Biochemist: What is the target, and where is the site?

Structural biologist: It is an SDR family oxidoreductase from Pseudomonadota, possibly just one domain. The site is a β-strand with neighbouring helices and loops. All structures and binding shifts here are computed, not measured.

Biochemist: The target sequence is: MGTINAAIEALAKAFAERGIDGGVQVNCVSPGAVMTGRRLAMLEKSAAARQVDVDTAKAGFLRQAGIKRFGAPEEIADLIAFSVSPSARWMTGTVLRMDGGEIRAV

The starting 93-residue minibinder is: SDDDEDLSPEEAAERAREAELYAVAGQAVLAALDLYPDIQFRLAVVMLDDGEIFLALSTGSPNSPEAARAARDMVAERVESHGFSVILIDNEQ

Backbone model:
């Protein structure tokens, strides 16, 4: 998002102006729909309110989002671990998205 | 490009919390660099689509893994004192 990218870029510029560039990396990780415990609880609540089973609520969410499955927590954990690893040292001031190809309405 | 014009109150609050995390983490890193000037800091602000926002943090040092850990812990404690969760990730060189 434009505001998030601007905040990341401003932070990186502030560190560079203080003579500490190359020693501080800042990125954003913005994954899509991951099946966390919190996500499951939200789907269960929605299913109960709509009087459908949770598998129906899951299928509806996936259809609306345009993805074939939820992301697994370990897939996101791997991205996070990479983003703060030395192997990612040339990556700063950016937003990393991992979402299974989700289609978002404007 | 993303459209910021139509933010709901909930979306605006999430943006404010995100901006707050960047500010707190940045101040914590600057303070840590006063004590540990050679530490490499690697930060990821993680924004889950269920509204959870937290910091993933790793540090490194060419000369002292112990100093890198101390700097990491100092930043984490300050960020946590402002109400944010921090996940510490050890990345050894």
């Amino acid at each position: 998002m434009g505001t998030i990218n601007a905040a990341i870029e401003a932070l990186a510029k502030a560190f560079a102006e203080r003579g500490i560039d190359g020693g501080v990396q800042v990125n954003c990780v913005s994954p899509g729909a991951v099946m966390t415990g919190r996500r499951l609880a939200m789907l269960e609540k929605s299913a109960a309110a709509r009087q459908v089973d949770v598998d129906t609520a899951k299928a509806g969410f996936l259809r609306q989002a345009g993805i074939k499955r939820f992301g697994a927590p370990e897939e996101i954990a791997d991205l996070i671990a990479f983003s703060v690893s030395p192997s990612a040292r040339w990556m700063t001031g950016t937003v990393l998205r991992m979402d299974g190809g989700e289609i978002r309405a404007v | 490009s993303d459209d910021d014009e139509d933010l709901s109150p909930e979306e605006a609050a999430e943006r404010a919390r995100e901006a707050e995390l960047y500010a707190v983490a940045g101040q914590a890193v600057l303070a840590a660099l006063d004590l540990y000037p050679d530490i490499q800091f690697r930060l990821a602000v993680v924004m889950l689509d269920d509204g959870e926002i937290f910091l993933a943090l790793s540090t490194g040092s060419p000369n002292s893994p112990e100093a890198a850990r101390a700097a990491r812990d100092m930043v984490a404690e300050r960020v946590e004192s402002h109400g944010f969760s921090v996940i510490l990730i050890d990345n050894e060189q």

How do they meet?

Structural biologist: The binder's first strand pairs with the target's strand, and its first helix lies against a target helix. Each design is compared with the reference, the best so far, initially this starting sequence.

Biochemist: What do F41K and L43W do in the first strand?

Structural biologist: They are predicted to impair binding severely. Both original residues make backbone hydrogen bonds to the target's strand, and Leu43 touches target Val26. No reliable pose emerges afterwards; added charge or bulk could be responsible.

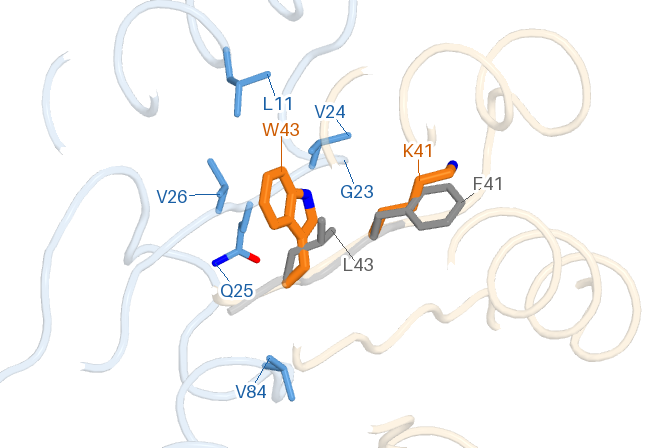
F41K and L43W near target Gln25 and Val26, with old side chains gray, new ones orange and target residues blue. Here and below, any dashes link polar atoms that lie close in one sampled model; the text follows the consensus of the predictions, so the two can differ.

Biochemist: And R15K in the first helix, with D49L in the loop after the first strand?

Structural biologist: Predicted binding is essentially unchanged. Either residue at 15 only grazes the target. Leu49 trades aspartate's salt bridge to target Arg39 and hydrogen bond to Ala33 for contact with Gly32, suggesting those bonds are dispensable.

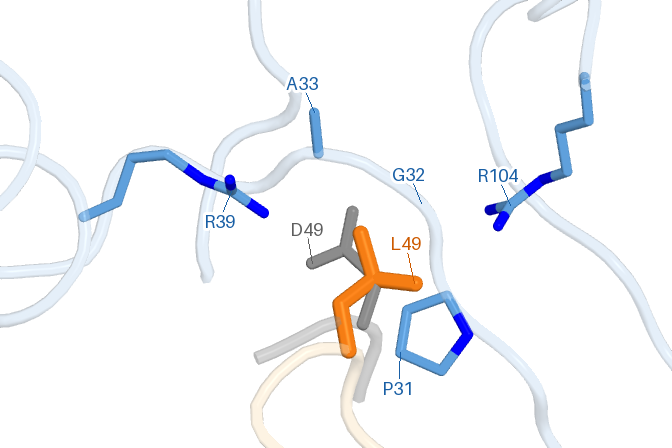
D49L near target Gly32, Ala33 and Arg39.

Biochemist: What about F41M and M47I, both in the first strand?

Structural biologist: This pair is predicted to improve binding and becomes the reference. Both keep their backbone bonds, and Ile47 reaches target Ile4 as well as Cys28. Branched isoleucine suits strands, though either change could supply the gain.

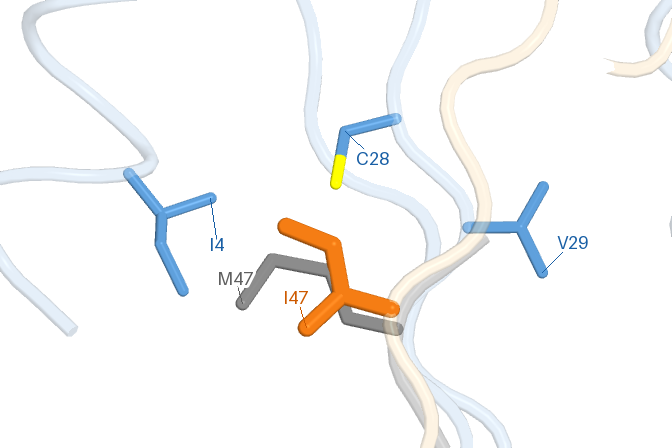
M47I with target Ile4, Cys28 and Val29.

Biochemist: L33M in the helix, with D50W in the loop?

Structural biologist: They are expected neither to help nor to hurt. Residue 33 shifts from target Arg18 to Ile20 and Val24, while Trp50 keeps Arg38 and adds Thr36, to no apparent advantage.

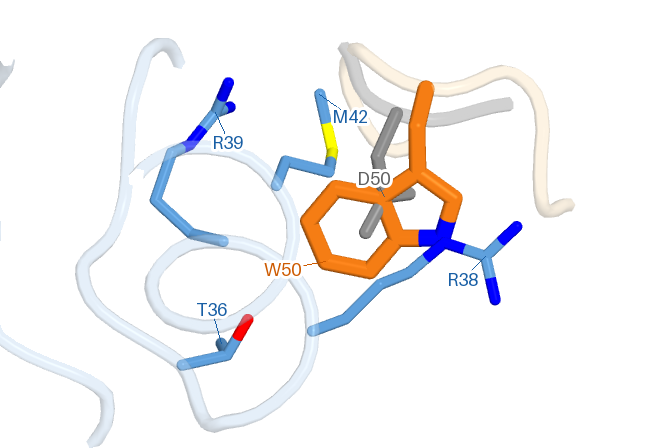
D50W near target Thr36 and Arg38.

Biochemist: How does A44Q fare, midway along the strand?

Structural biologist: It is predicted to diminish binding sharply. Alanine only brushes the target, whereas glutamine presses against target Asn27 through Val29 and hydrogen-bonds to Cys28 and Ser83. Binder Leu30 loses target Phe15 and Arg18, so the longer side chain may be crowding the interface.

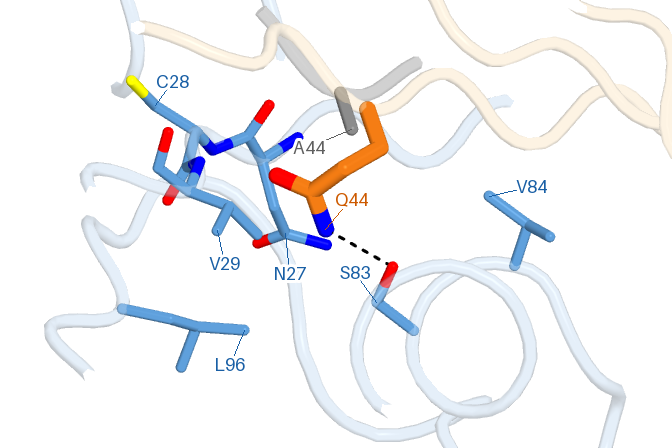
A44Q among target Asn27, Cys28, Val29 and Ser83.

Biochemist: Y22F in the helix, with L48M at the strand's end?

Structural biologist: Together they are predicted to boost binding, and both carry forward. Phe22 keeps target Ile8 and Leu11, exchanging Ala7 for Ala12 and Phe15; Met48 adds Val34 to Pro31. Shedding a hydroxyl plausibly suits that greasy helix face, but neither change is isolated.

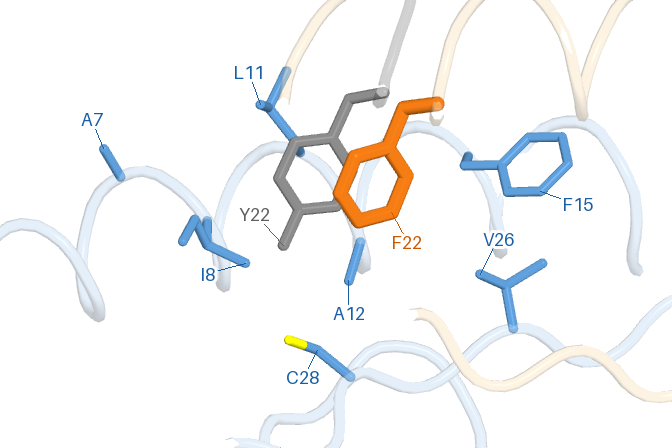
Y22F against target Ile8, Leu11, Ala12 and Phe15.

Biochemist: D4E near the N-terminus, with V46A in the strand?

Structural biologist: Little difference in binding is predicted. Residue 4 has no lasting target contact, and Ala46 loosens valine's packing against target Ile80, apparently without cost.

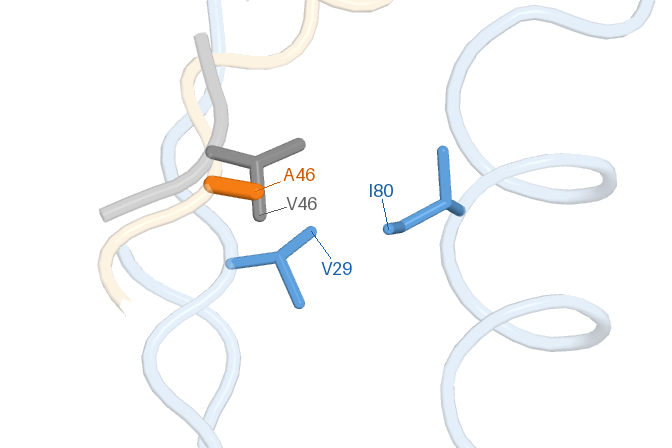
V46A beside target Val29 and Ile80.

Biochemist: And the strand changes L43Q and V46L?

Structural biologist: They are expected to hurt badly. Gln43 keeps the backbone pairing but puts a polar amide against hydrophobic target Val26. Leu46 spreads from target Ile80 to Val29 and Pro31. Buried polarity or crowding might explain the loss.

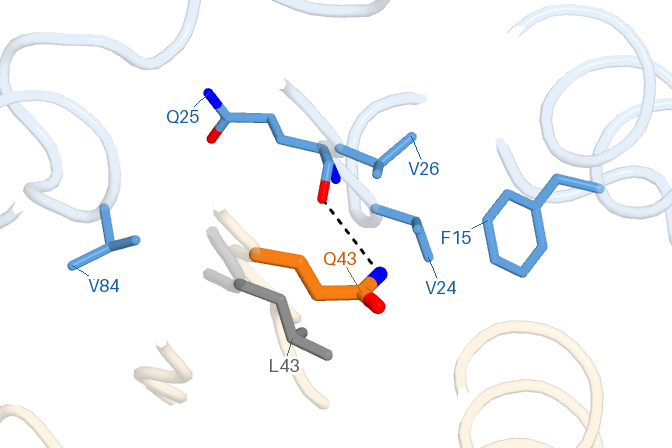
L43Q near target Gln25 and Val26.

Biochemist: D2P, in the N-terminal tail?

Structural biologist: The prediction is for no real effect. In this reference, neither aspartate nor proline steadily touches the target.

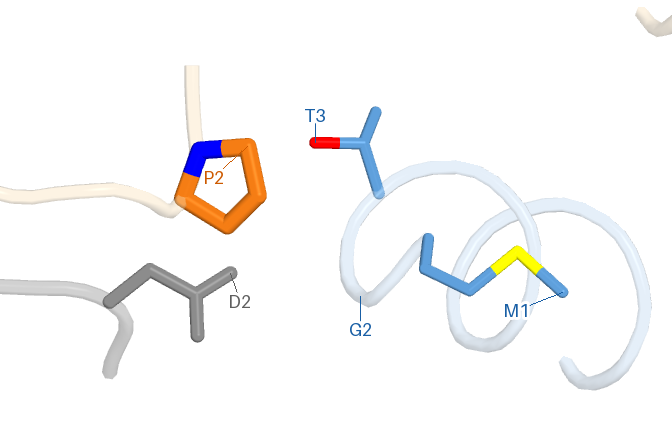
D2P near target Met1, Gly2 and Thr3.

Biochemist: What happens with A44Q in the strand and D49Q in the loop?

Structural biologist: The combination is predicted to impair binding. Gln44 again pushes against target Cys28 and Ser83, while Gln49 replaces the Arg39 salt bridge with hydrogen bonds to Arg39 and Glu102. Given its earlier result alone, A44Q is the likelier cause.

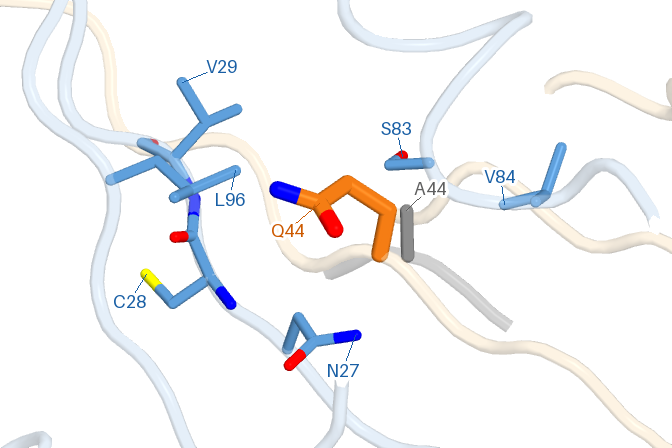
A44Q with target Asn27, Cys28 and Ser83.

Biochemist: L43K in the strand, with D50E in the loop?

Structural biologist: These are predicted to diminish binding drastically. The reference has Leu43 against target Val26 and Asp50 against Arg38, but this design yields no trustworthy pose. Charge at a hydrophobic position is a plausible, unproven cause.

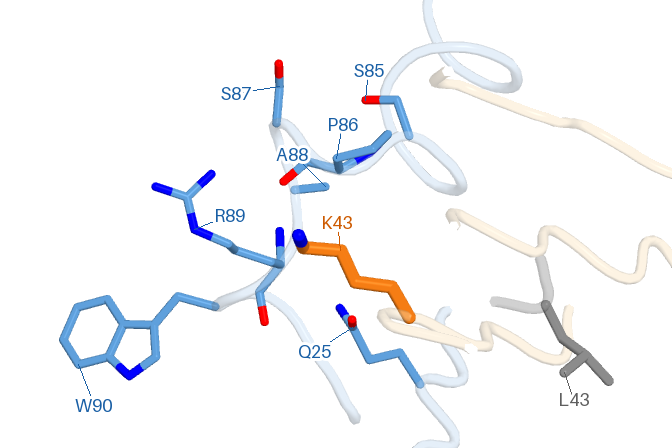
L43K overlaid on the reference pose, near target Gln25, Pro86 and Trp90.

Biochemist: E18Q in the helix and M41V in the strand?

Structural biologist: Binding is expected to stay much the same. Gln18 gives up glutamate's contact with target Ile8. Val41 retains the bonds to target Gly23 and Gln25, which use only its backbone.

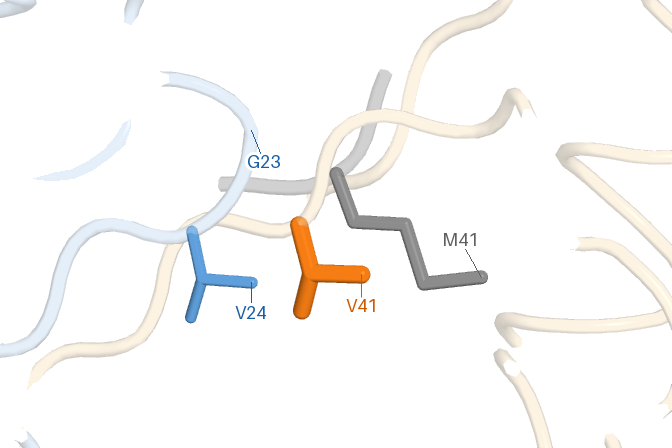
M41V beside target Gly23 and Val24.

Biochemist: M48Y and D49G, where strand meets loop?

Structural biologist: No appreciable shift in binding is predicted. Tyr48 covers target Pro31 and Val34 as methionine does. Gly49 lets go of the target, again suggesting that the Arg39 salt bridge contributes little overall.

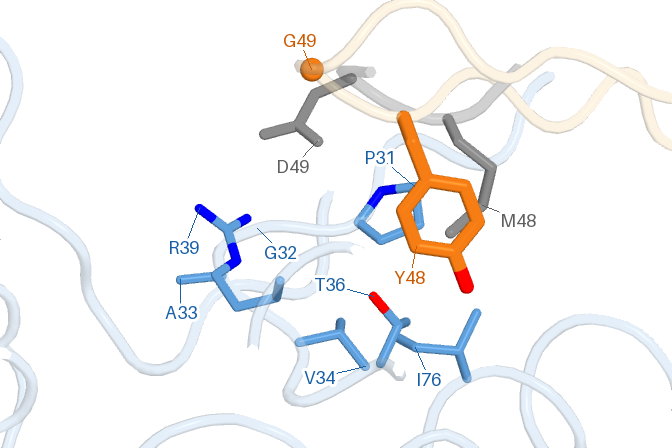
M48Y and D49G near target Pro31, Val34 and Arg39.

Biochemist: E5V in the tail, with D49E in the loop?

Structural biologist: They leave predicted binding about level. Residue 5 makes no stable contact. Glu49 adds a salt bridge to target Arg97 alongside Arg39, but remains near Glu102, whose like charge may offset it.

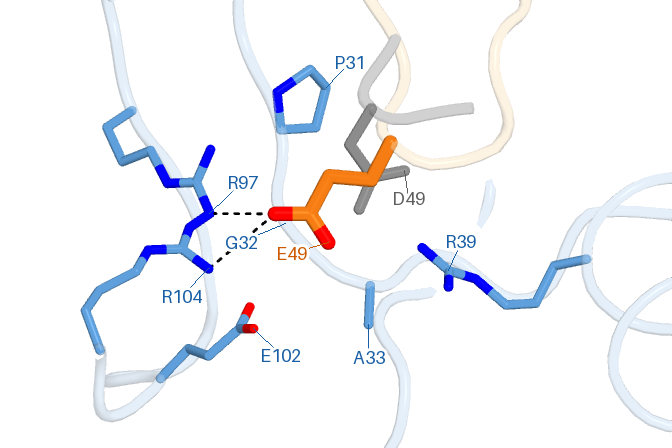
D49E among target Arg39, Arg97 and Glu102.

Biochemist: What does L43V do by itself in the strand?

Structural biologist: It is expected to be neutral. Valine preserves the backbone pairing and the contact with target Val26, so a smaller hydrophobic side chain seems sufficient.

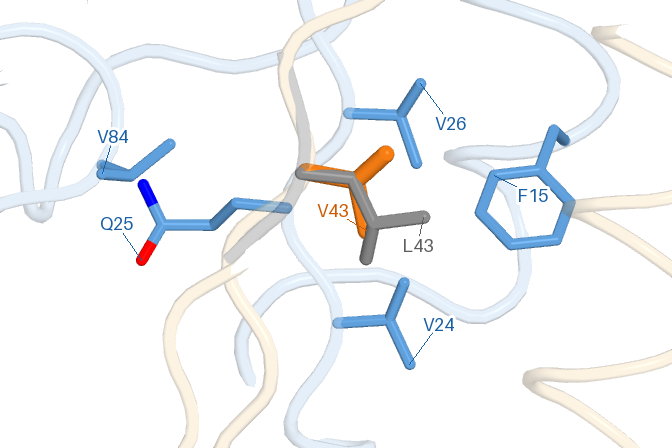
L43V near target Gln25 and Val26.

Biochemist: And L43F, with I89F in the third strand?

Structural biologist: Predicted binding hardly moves. Phe43 extends from target Val26 to Leu11 and Phe15, and Phe89 adds Ala81 to Ile80 and Val84. Both hydrophobic patches seem to accept a ring without rewarding it.

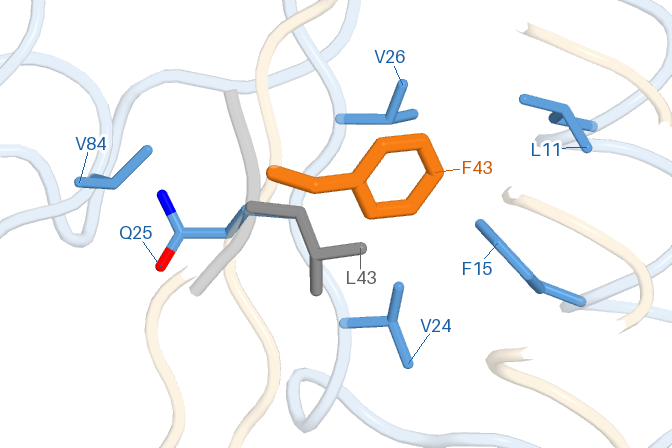
L43F with target Leu11, Phe15 and Val26.

Biochemist: I39L, in the loop before the first strand?

Structural biologist: Neither help nor harm is expected. Both isomers merely skim target Gly22 and Gly23.

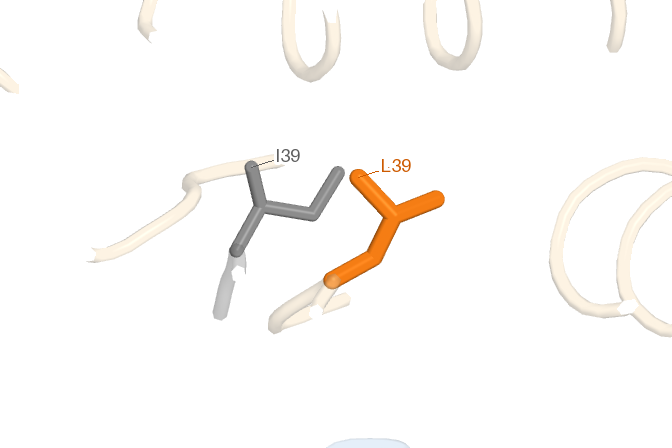
I39L, with no target residue close enough to draw.

Biochemist: D50Y in the loop, with E92D near the C-terminus?

Structural biologist: This design is predicted to bind about like the reference. Tyr50 keeps target Arg38, adds Met42 and hydrogen-bonds to Arg39, while residue 92 stays unengaged. The contacts don't explain why nothing is gained.

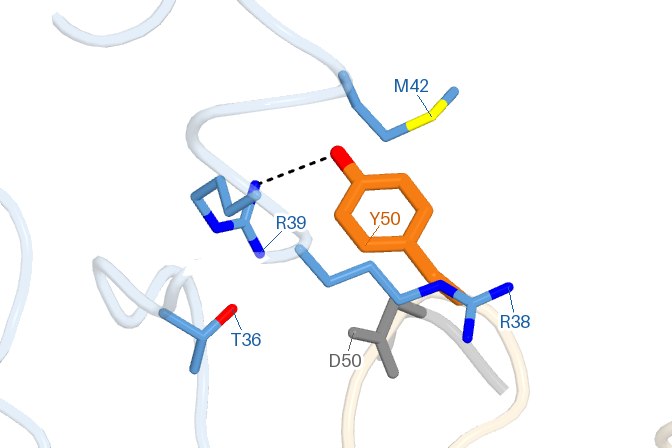
D50Y near target Arg38, Arg39 and Met42.

Biochemist: How about G26F in the first helix?

Structural biologist: That change is predicted to improve binding and becomes the reference. Glycine scarcely reaches target Phe15, whereas the new ring lies against Phe15, Arg18, Gly19, Val24 and Val26. It probably fills a hollow between the target's helix and strand; replacing glycine may also steady the binder's helix.

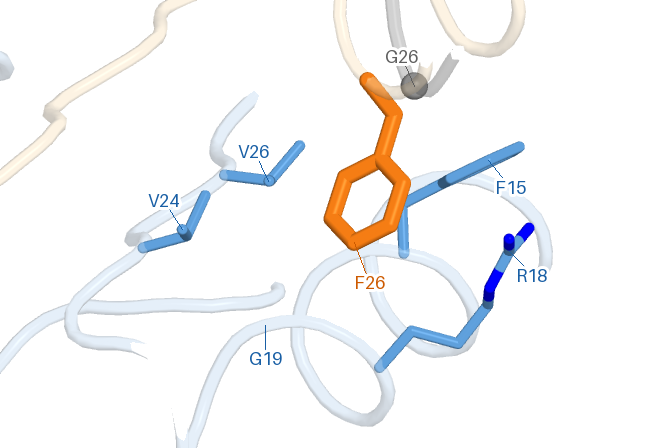
G26F among target Phe15, Arg18, Gly19, Val24 and Val26.

Biochemist: Which design is best overall?

Structural biologist: The one combining F41M, M47I, Y22F, L48M and G26F. It is predicted to bind far better than the start, with a confidently modelled interface. Its sequence is: SDDDEDLSPEEAAERAREAELFAVAFQAVLAALDLYPDIQMRLAVVIMDDGEIFLALSTGSPNSPEAARAARDMVAERVESHGFSVILIDNEQ

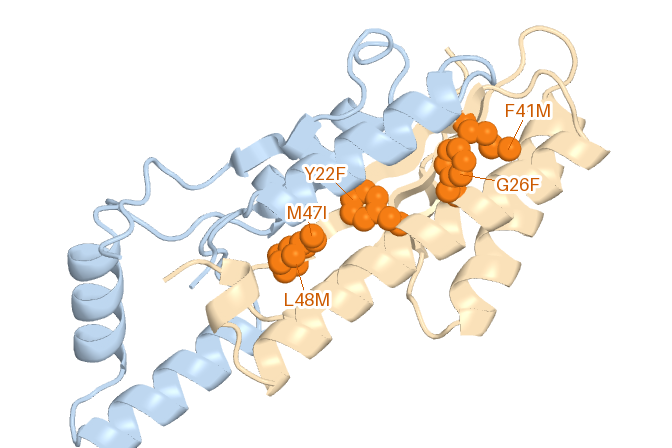
The final complex, with the target pale blue, the binder pale orange and changed side chains as orange spheres.

Biochemist: So what does this target want from a binder?

Structural biologist: The predictions favor backbone pairing from binder positions 41, 43, 45 and 47 to target Gly23, Gln25, Asn27 and Val29, backed by hydrophobic packing. From the binder's helix, Phe26 has the clearest support, with Phe22 beside it on target Leu11 and Phe15. Met41, Ile47 and Met48 belong to favored pairs, though valine at 41 and tyrosine at 48 also fit. Binder Phe54 and Ile89 cover target Ile80, while Arg42 and Asn91 meet Val84 through Pro86.

Keep binder position 44 small, since glutamine is disfavored despite its added hydrogen bonds. At 43, keep leucine, valine or phenylalanine; glutamine, lysine and tryptophan look risky, though each comes with another change. Varying the tails or adding contacts at 49 and 50 offers little predicted benefit.